# Shaping a nanobody against a DUF2917 protein

How can a binder cover greasy side chains without stranding the charged ones beside them? That is the problem at this site on a DUF2917 domain-containing protein from unclassified Chloroflexota, where leucine and isoleucine mingle with arginine and glutamate across strands and loops. All structures and binding effects here are predicted by computer, and none is an experimental result.

Target sequence: MNLITRTPRIELLLRRNQLLNLENAQPRMAIECKDGVLWVTVSGDNRDHMIFAGQRFNPVKGNKVIVQALKDSNLDIEEN

Starting nanobody: QVQLQESGGGLVQAGGSLRLSCAASGRTSSIVAMGWFRQAPGKEREFVAAIVRYAGITKYVDSVKGRFTISRDNSKNTVYLEMNSLKPEDTAVYYCGAFAYFRRSSVRPSDVDYWGQGTQVTVSS

Here is the predicted structure of the unmutated complex.
């Protein structure tokens, strides 16, 4: 029971205006904003994706995802 | 269920270079990051560098910044540590570690889910 019992996850801190370029996005990847505000863009999608604290985003298409912190932000990247 | 095999250690003069490799096999789909730790005689194992699966997101301990470079070949489930400008204080056993859960703000040996057996790096003056 005590091996890897949790969802694979990466926790990151982004400072205001810092960009994160995710070029290997997978279909089950989720971005969760734990604190702060994230602006997410996905290749092939011209909509703005604003992710506030407590919200999740699943970039289900395209393999290029850019995340910008609009203020100092904590986020998780999970694989479900 | 993940096996890690290090290679590339050895003896080198100060100022020299080495390249370490760590190949992962087994159930690697749960691994989100891999990295290197080192343990000098009489000291605790300490973090050196890590790289995450999705992008070039990396972290280094301050003492190796500008000298060491971590990289990943996703097609081979292999990470590399290119060590340049080596110093005698870099002498240690270098261990590969794999993470199912990676917190970039704080990376500790207790966070590692799978370890390799280690490879010795010795830097002579």
């Amino acid at each position: 029971m005590n091996l890897i019992t949790r969802t694979p996850r990466i926790e990151l801190l982004l400072r205001r205006n810092q960009l994160l370029n995710l070029e290997n996005a997978q279909p089950r990847m989720a971005i969760e904003c734990k604190d702060g505000v994230l602006w997410v863009t996905v290749s092939g999608d011209n909509r703005d994706h604003m992710i506030f604290a407590g919200q999740r985003f699943n970039p289900v298409k395209g393999n290029k995802v850019i995340v910008q912190a609009l203020k100092d932000s904590n986020l998780d990247i999970e694989e479900n | 269920q993940v096996q890690l095999q290090e290679s590339g250690g050895g003896l080198v003069q100060a100022g020299g270079s080495l390249r370490l490799s760590c190949a992962a096999s087994g159930r690697t789909s749960s691994i989100v990051a891999m990295g290197w730790f080192r343990q000098a005689p009489g000291k605790e194992r300490e973090f050196v560098a890590a790289i995450v699966r999705y992008a070039g997101i990396t972290k280094y301990v301050d003492s190796v910044k500008g000298r060491f470079t971590i990289s990943r070949d996703n097609s081979k489930n292999t990470v590399y540590l290119e060590m340049n400008s080596l110093k005698p204080e870099d002498t240690a056993v270098y261990y590969c570690g794999a993470f199912a859960y990676f917190r970039r703000s704080s990376v500790r040996p207790s966070d590692v889910d799978y370890w390799g057996q280690g490879t010795q790096v010795t830097v002579s003056s």

Numbering is sequential along each chain, with no antibody scheme. Initially, the binder's CDR3 loop pairs with the backbone of target R9 and E11, while CDR2 lies against hydrophobic target residues including I10, L12 and L22. Every mutation is in the binder, and each mutant is built from and compared with the working design, the best so far.

## 1. What does V52W do in CDR2?

The mutant is predicted to bind far more weakly. Binder V52 rests against target I10, but with tryptophan no reliable complex emerges. The large indole probably cannot fit where valine sits, and V52 stays.

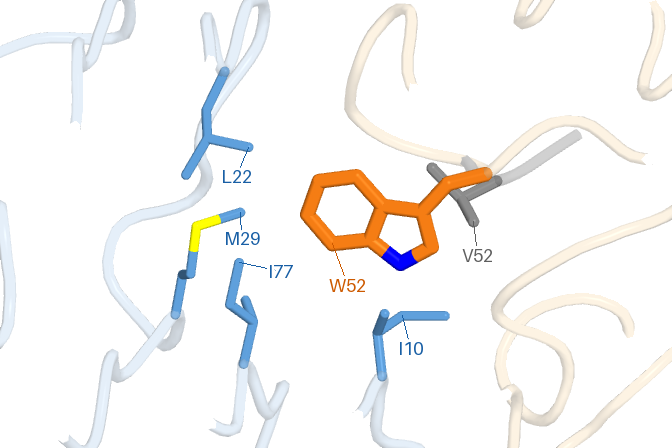
V52W near target I10, L22, M29 and I77, with the old side chain gray, the new one orange and target residues blue, as in every close-up. Dashes in these pictures mark polar contacts in a single prediction; only those that persist from model to model count as bonds in the text.

## 2. How does A100I fare in CDR3?

The modelled interaction gets stronger, and this becomes the working design. Isoleucine keeps the backbone hydrogen bond with target R9 and trades alanine's contact with target I4 for R6 and P8. Its larger hydrocarbon plausibly suits the proline ring and arginine stem, although binder Y101 leaves R6 and binder Y114 leaves I4.

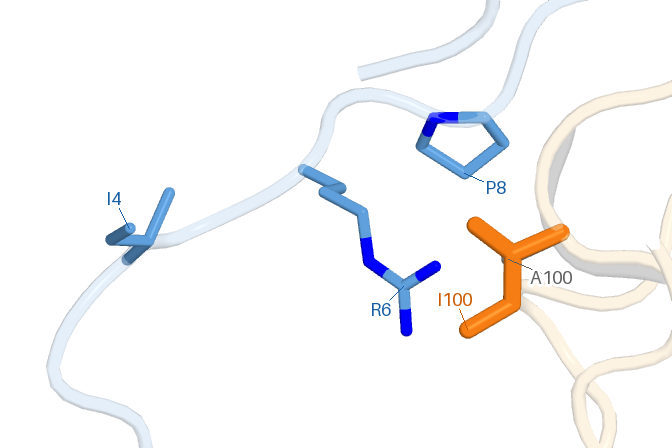
A100I with target I4, R6 and P8.

## 3. What follows from Y54N in CDR2?

Predicted binding is about the same, so Y54 stays. Asparagine gives up tyrosine's contacts with target I10, L22, M29 and I77 but still hydrogen-bonds to E79. Binder A55 now meets target L22, perhaps offsetting some of the loss.

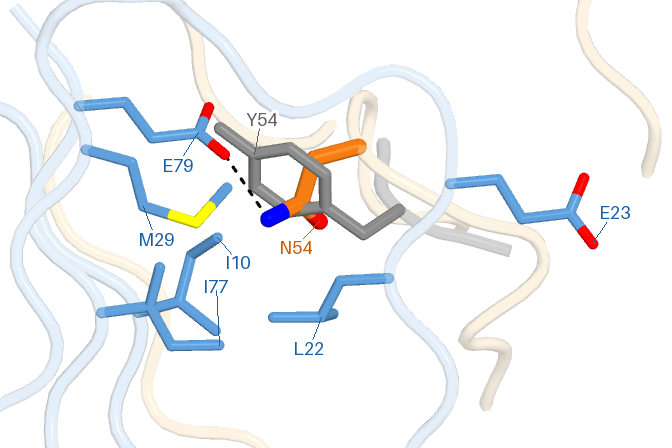
Y54N among target I10, L22, E23, M29, I77 and E79.

## 4. How does CDR3 respond to Y101H + R104D?

This mutant is predicted to bind more tightly, and both mutations carry forward. Histidine stays against target R9 and exchanges tyrosine's hydrogen bond to E11 for one to the T7 backbone. Aspartate preserves backbone pairing with target E11 and contact with L12, adding a hydrogen bond to the L13 backbone, whose amide would suit a carboxylate. Elsewhere, binder Y54 reaches target Q26 and binder I100 leaves P8. Either mutation could supply the gain.

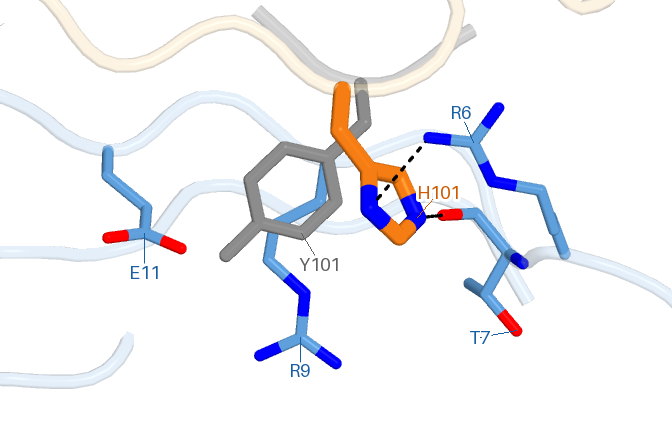
Y101H with target R6, T7, R9 and E11.

## 5. What happens with G56D + I57V in CDR2?

The modelled interaction strengthens, making this the working design. Glycine has no lasting target contact, whereas D56 lies against target N21 and bonds to its backbone through both main chain and side chain. The smaller V57 keeps target L12 but loses L20.

Binder Y54 gains a backbone bond with target E23 while leaving I10 and Q26, and binder R53 loses a salt bridge to target E79. CDR2 appears to settle into backbone pairing, though this mutant cannot apportion the credit.

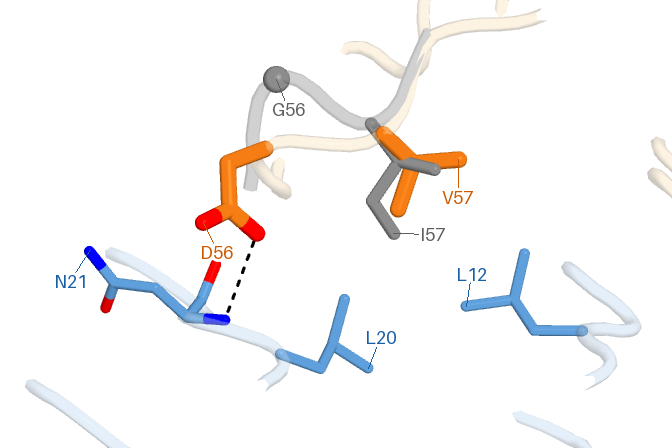
G56D + I57V beside target L12, L20 and N21.

## 6. What is the effect of F102Y + D113Y in CDR3?

The pair is predicted to bind more weakly and is set aside. Y102 retains phenylalanine's backbone bonds with target R9 and E11. Y113, being uncharged, loses aspartate's salt bridge to target R6, and binder D56 comes close to the like-charged target E23. The lost bridge is a plausible cause, but the mutations are not separated here.

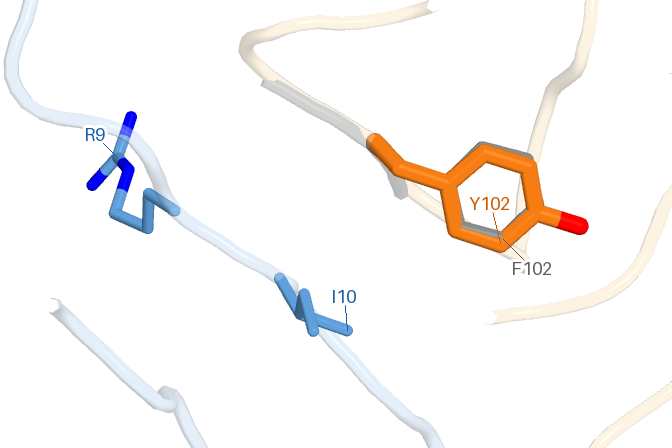
F102Y, from the double mutant, with target R9 and I10.

## 7. What does F102Y do alone?

The modelled interaction is essentially unchanged, and F102 stays. Backbone pairing with target R9 and E11 persists, and binder Y54 regains target I10. The added hydroxyl seems to matter little, which points toward D113Y as the liability in mutant 6.

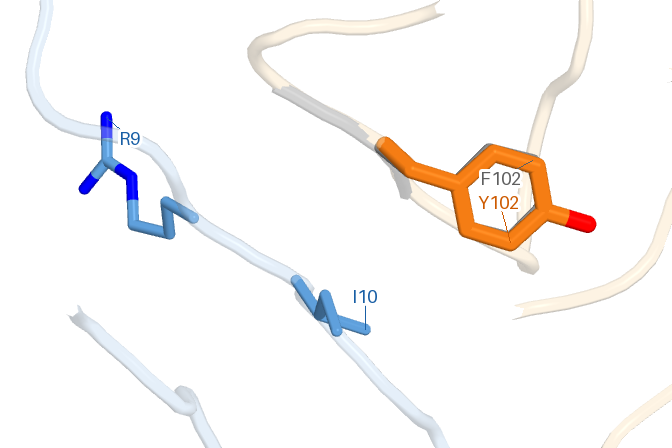
F102Y alone, with target R9 and I10.

## 8. How does Y54R + R103Y fare across CDR2 and CDR3?

It is predicted to bind much more weakly and is dropped. In the working design, binder Y54 pairs with the target E23 backbone and touches E79, while binder R103 lies against target E11. The mutant has no dependable pose. Adding a charge near the hydrophobic patch or removing one beside E11 could be responsible.

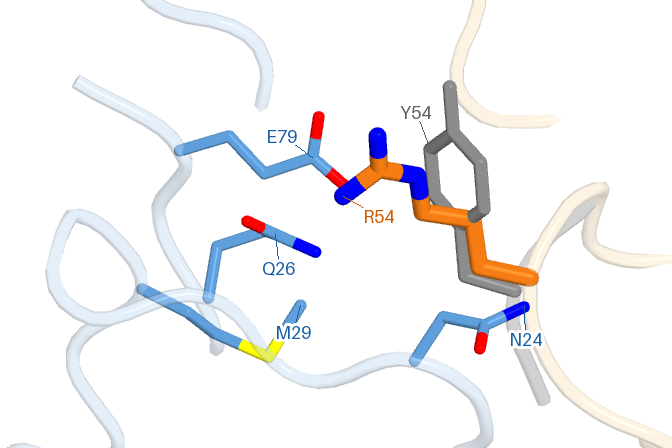
Y54R laid onto the working design's pose, near target N24, Q26, M29 and E79.

## 9. What comes of Y54F?

Predicted binding holds about level, so tyrosine remains. Phenylalanine keeps the backbone bond with target E23 and, lacking a hydroxyl, trades E79 for the hydrophobic I10, M29 and I77. The match looks chemically sensible, yet brings no clear benefit.

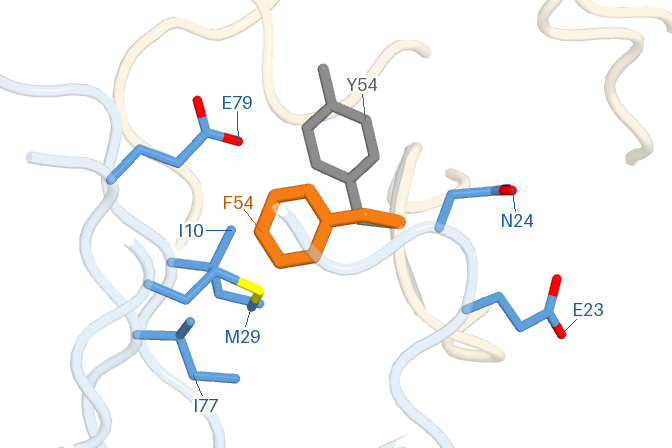
Y54F among target I10, E23, N24, M29, I77 and E79.

## 10. What happens with Y54L + F102K?

The modelled interaction gets far weaker, and neither mutation is kept. Binder Y54 pairs with the backbone of target E23, and binder F102 with R9 and E11, but the mutant cannot be placed with confidence. Lysine may be unwelcome near target R9 and I10, although leucine's share of the effect is unknown.

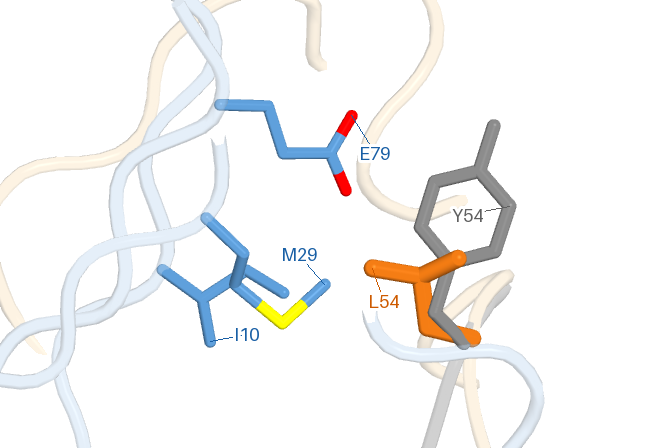
Y54L laid onto the working design's pose, near target I10, M29 and E79.

## 11. How does CDR3 respond to I100Y + D104M?

This mutant is predicted to bind far more weakly and is discarded. Backbone pairing with target R9 and E11 survives, but Y100 loses isoleucine's contact with target R6. M104 still touches target L12 yet cannot replace aspartate's hydrogen bond to the L13 backbone, and binder S105 also leaves L13. Both ends of the paired segment lose contacts, so both mutations may contribute.

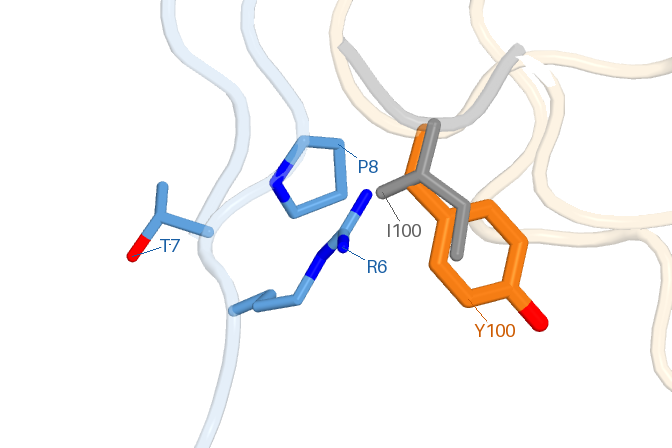
I100Y with target R6, T7 and P8.

## 12. What does D104W do?

The modelled interaction weakens, so D104 stays. Like methionine, tryptophan retains the backbone bond with target E11 and contact with L12 while losing the hydrogen bond to L13. Despite the surrounding leucines, this position appears to need a hydrogen-bond acceptor more than hydrophobic bulk.

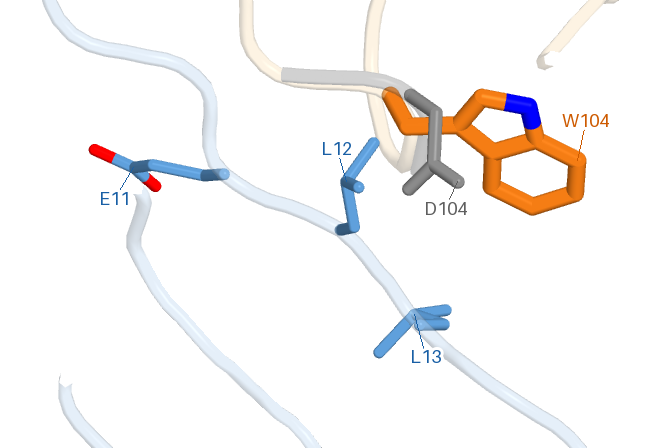
D104W with target E11, L12 and L13.

## 13. What follows from D113Y alone?

The mutant is predicted to bind more weakly, and aspartate is retained. The salt bridge to target R6 disappears, tyrosine finds no stable partner, and binder I100 also loses R6. Consistent with mutant 6, the carboxylate seems to hold this arginine against the binder.

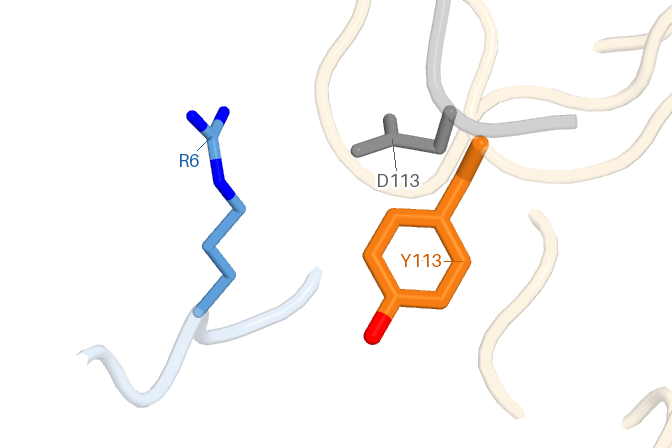
D113Y with target R6.

## 14. How does Y54N fare in the current working design?

It is predicted to bind more tightly and is carried forward. Asparagine keeps the backbone bond with target E23 and gives up contact with E79, while binder D56 gains a hydrogen bond to the target N21 side chain. The same mutation makes little difference in mutant 3, which lacks D56 among other changes. A smaller residue may let the remodelled loop seat better, so a mutation's value can depend on its neighbours.

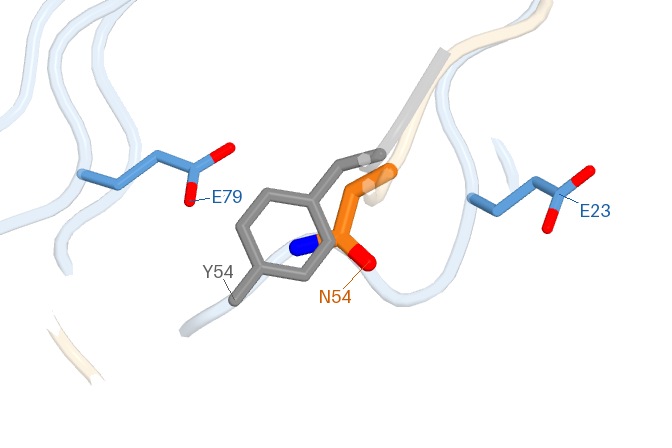
Y54N with target E23 and E79.

## 15. What is the effect of A55L in CDR2?

The modelled interaction gets weaker, and A55 stays. Alanine only grazes target L20, N21 and L22, whereas leucine presses against I10, L22 and I77. Binder R53 also regains its salt bridge to target E79. These gains do not explain the outcome, though the extra bulk might strain the loop.

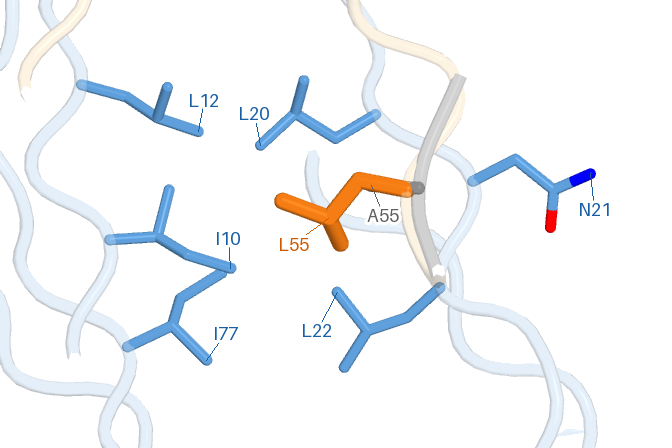
A55L among target I10, L12, L20, N21, L22 and I77.

## 16. What happens with D56G?

This reversion is predicted to bind far more weakly, so D56 remains. Glycine loses all of aspartate's bonding and packing with target N21, and the returning salt bridge from binder R53 to target E79 does not compensate. This isolates D56 as important here, probably both for its carboxylate and because glycine leaves the loop more flexible.

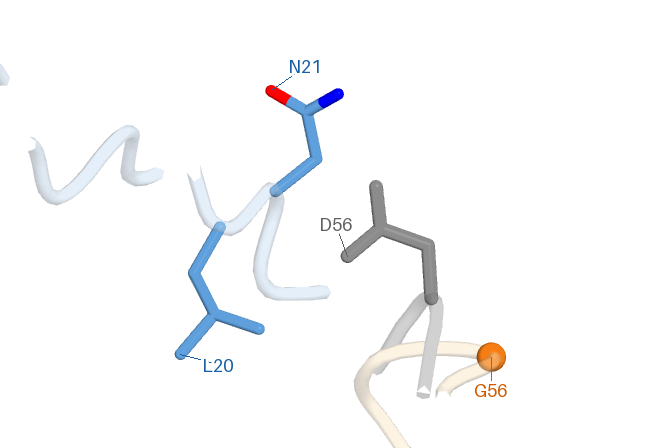
D56G with target L20 and N21.

## 17. How does I100D + R103N fare in CDR3?

The modelled interaction becomes much weaker, and the pair is rejected. Binder I100 normally lies against target R6 and pairs with the R9 backbone, while binder R103 forms a salt bridge with target E11. No trustworthy pose remains. Losing either the hydrocarbon or the positive charge could be the cause.

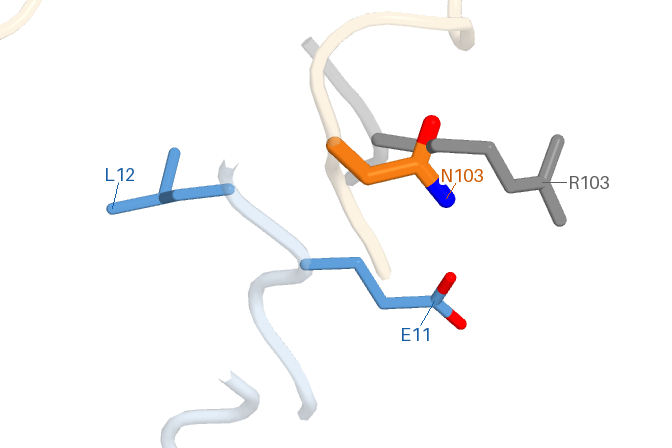
R103N laid onto the working design's pose, beside target E11 and L12.

## What this target wants from a binder

The best design overall is mutant 14, carrying Y54N + G56D + I57V + A100I + Y101H + R104D. It is predicted to bind far more tightly than the start, with a confidently modelled interface.

Final nanobody: QVQLQESGGGLVQAGGSLRLSCAASGRTSSIVAMGWFRQAPGKEREFVAAIVRNADVTKYVDSVKGRFTISRDNSKNTVYLEMNSLKPEDTAVYYCGAFIHFRDSSVRPSDVDYWGQGTQVTVSS

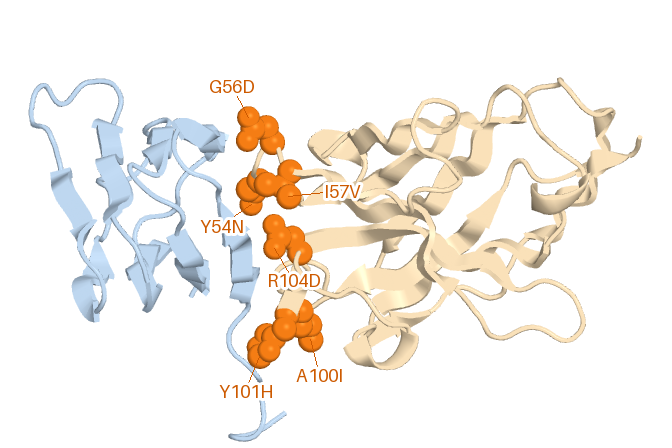
The whole final complex, with the target pale blue, the binder pale orange and side chains that differ from the start as orange spheres.

The predictions favor backbone pairing along two stretches of the target, reinforced by compact polar side chains. In CDR3, binder I100, F102 and D104 pair with target R9 and E11. Position 100 prefers isoleucine to alanine, 102 accepts phenylalanine or tyrosine, and 104 favors aspartate reaching the target L13 backbone. Binder D113 supplies a negative charge for target R6. Binder H101 bonds to the target T7 backbone and binder R103 bridges to E11, although neither is tested alone.

In CDR2, the predictions favor N54 pairing with target E23 and D56 gripping target N21. Modest hydrophobic side chains complete the site, with binder V52 and CDR1's V32 on target I10, and binder V57 on target L12.

The models argue against tryptophan at binder positions 52 and 104, leucine at 55, and giving up the aspartates at 56, 104 or 113. Extra hydrophobic contact alone is no guarantee of tighter predicted binding.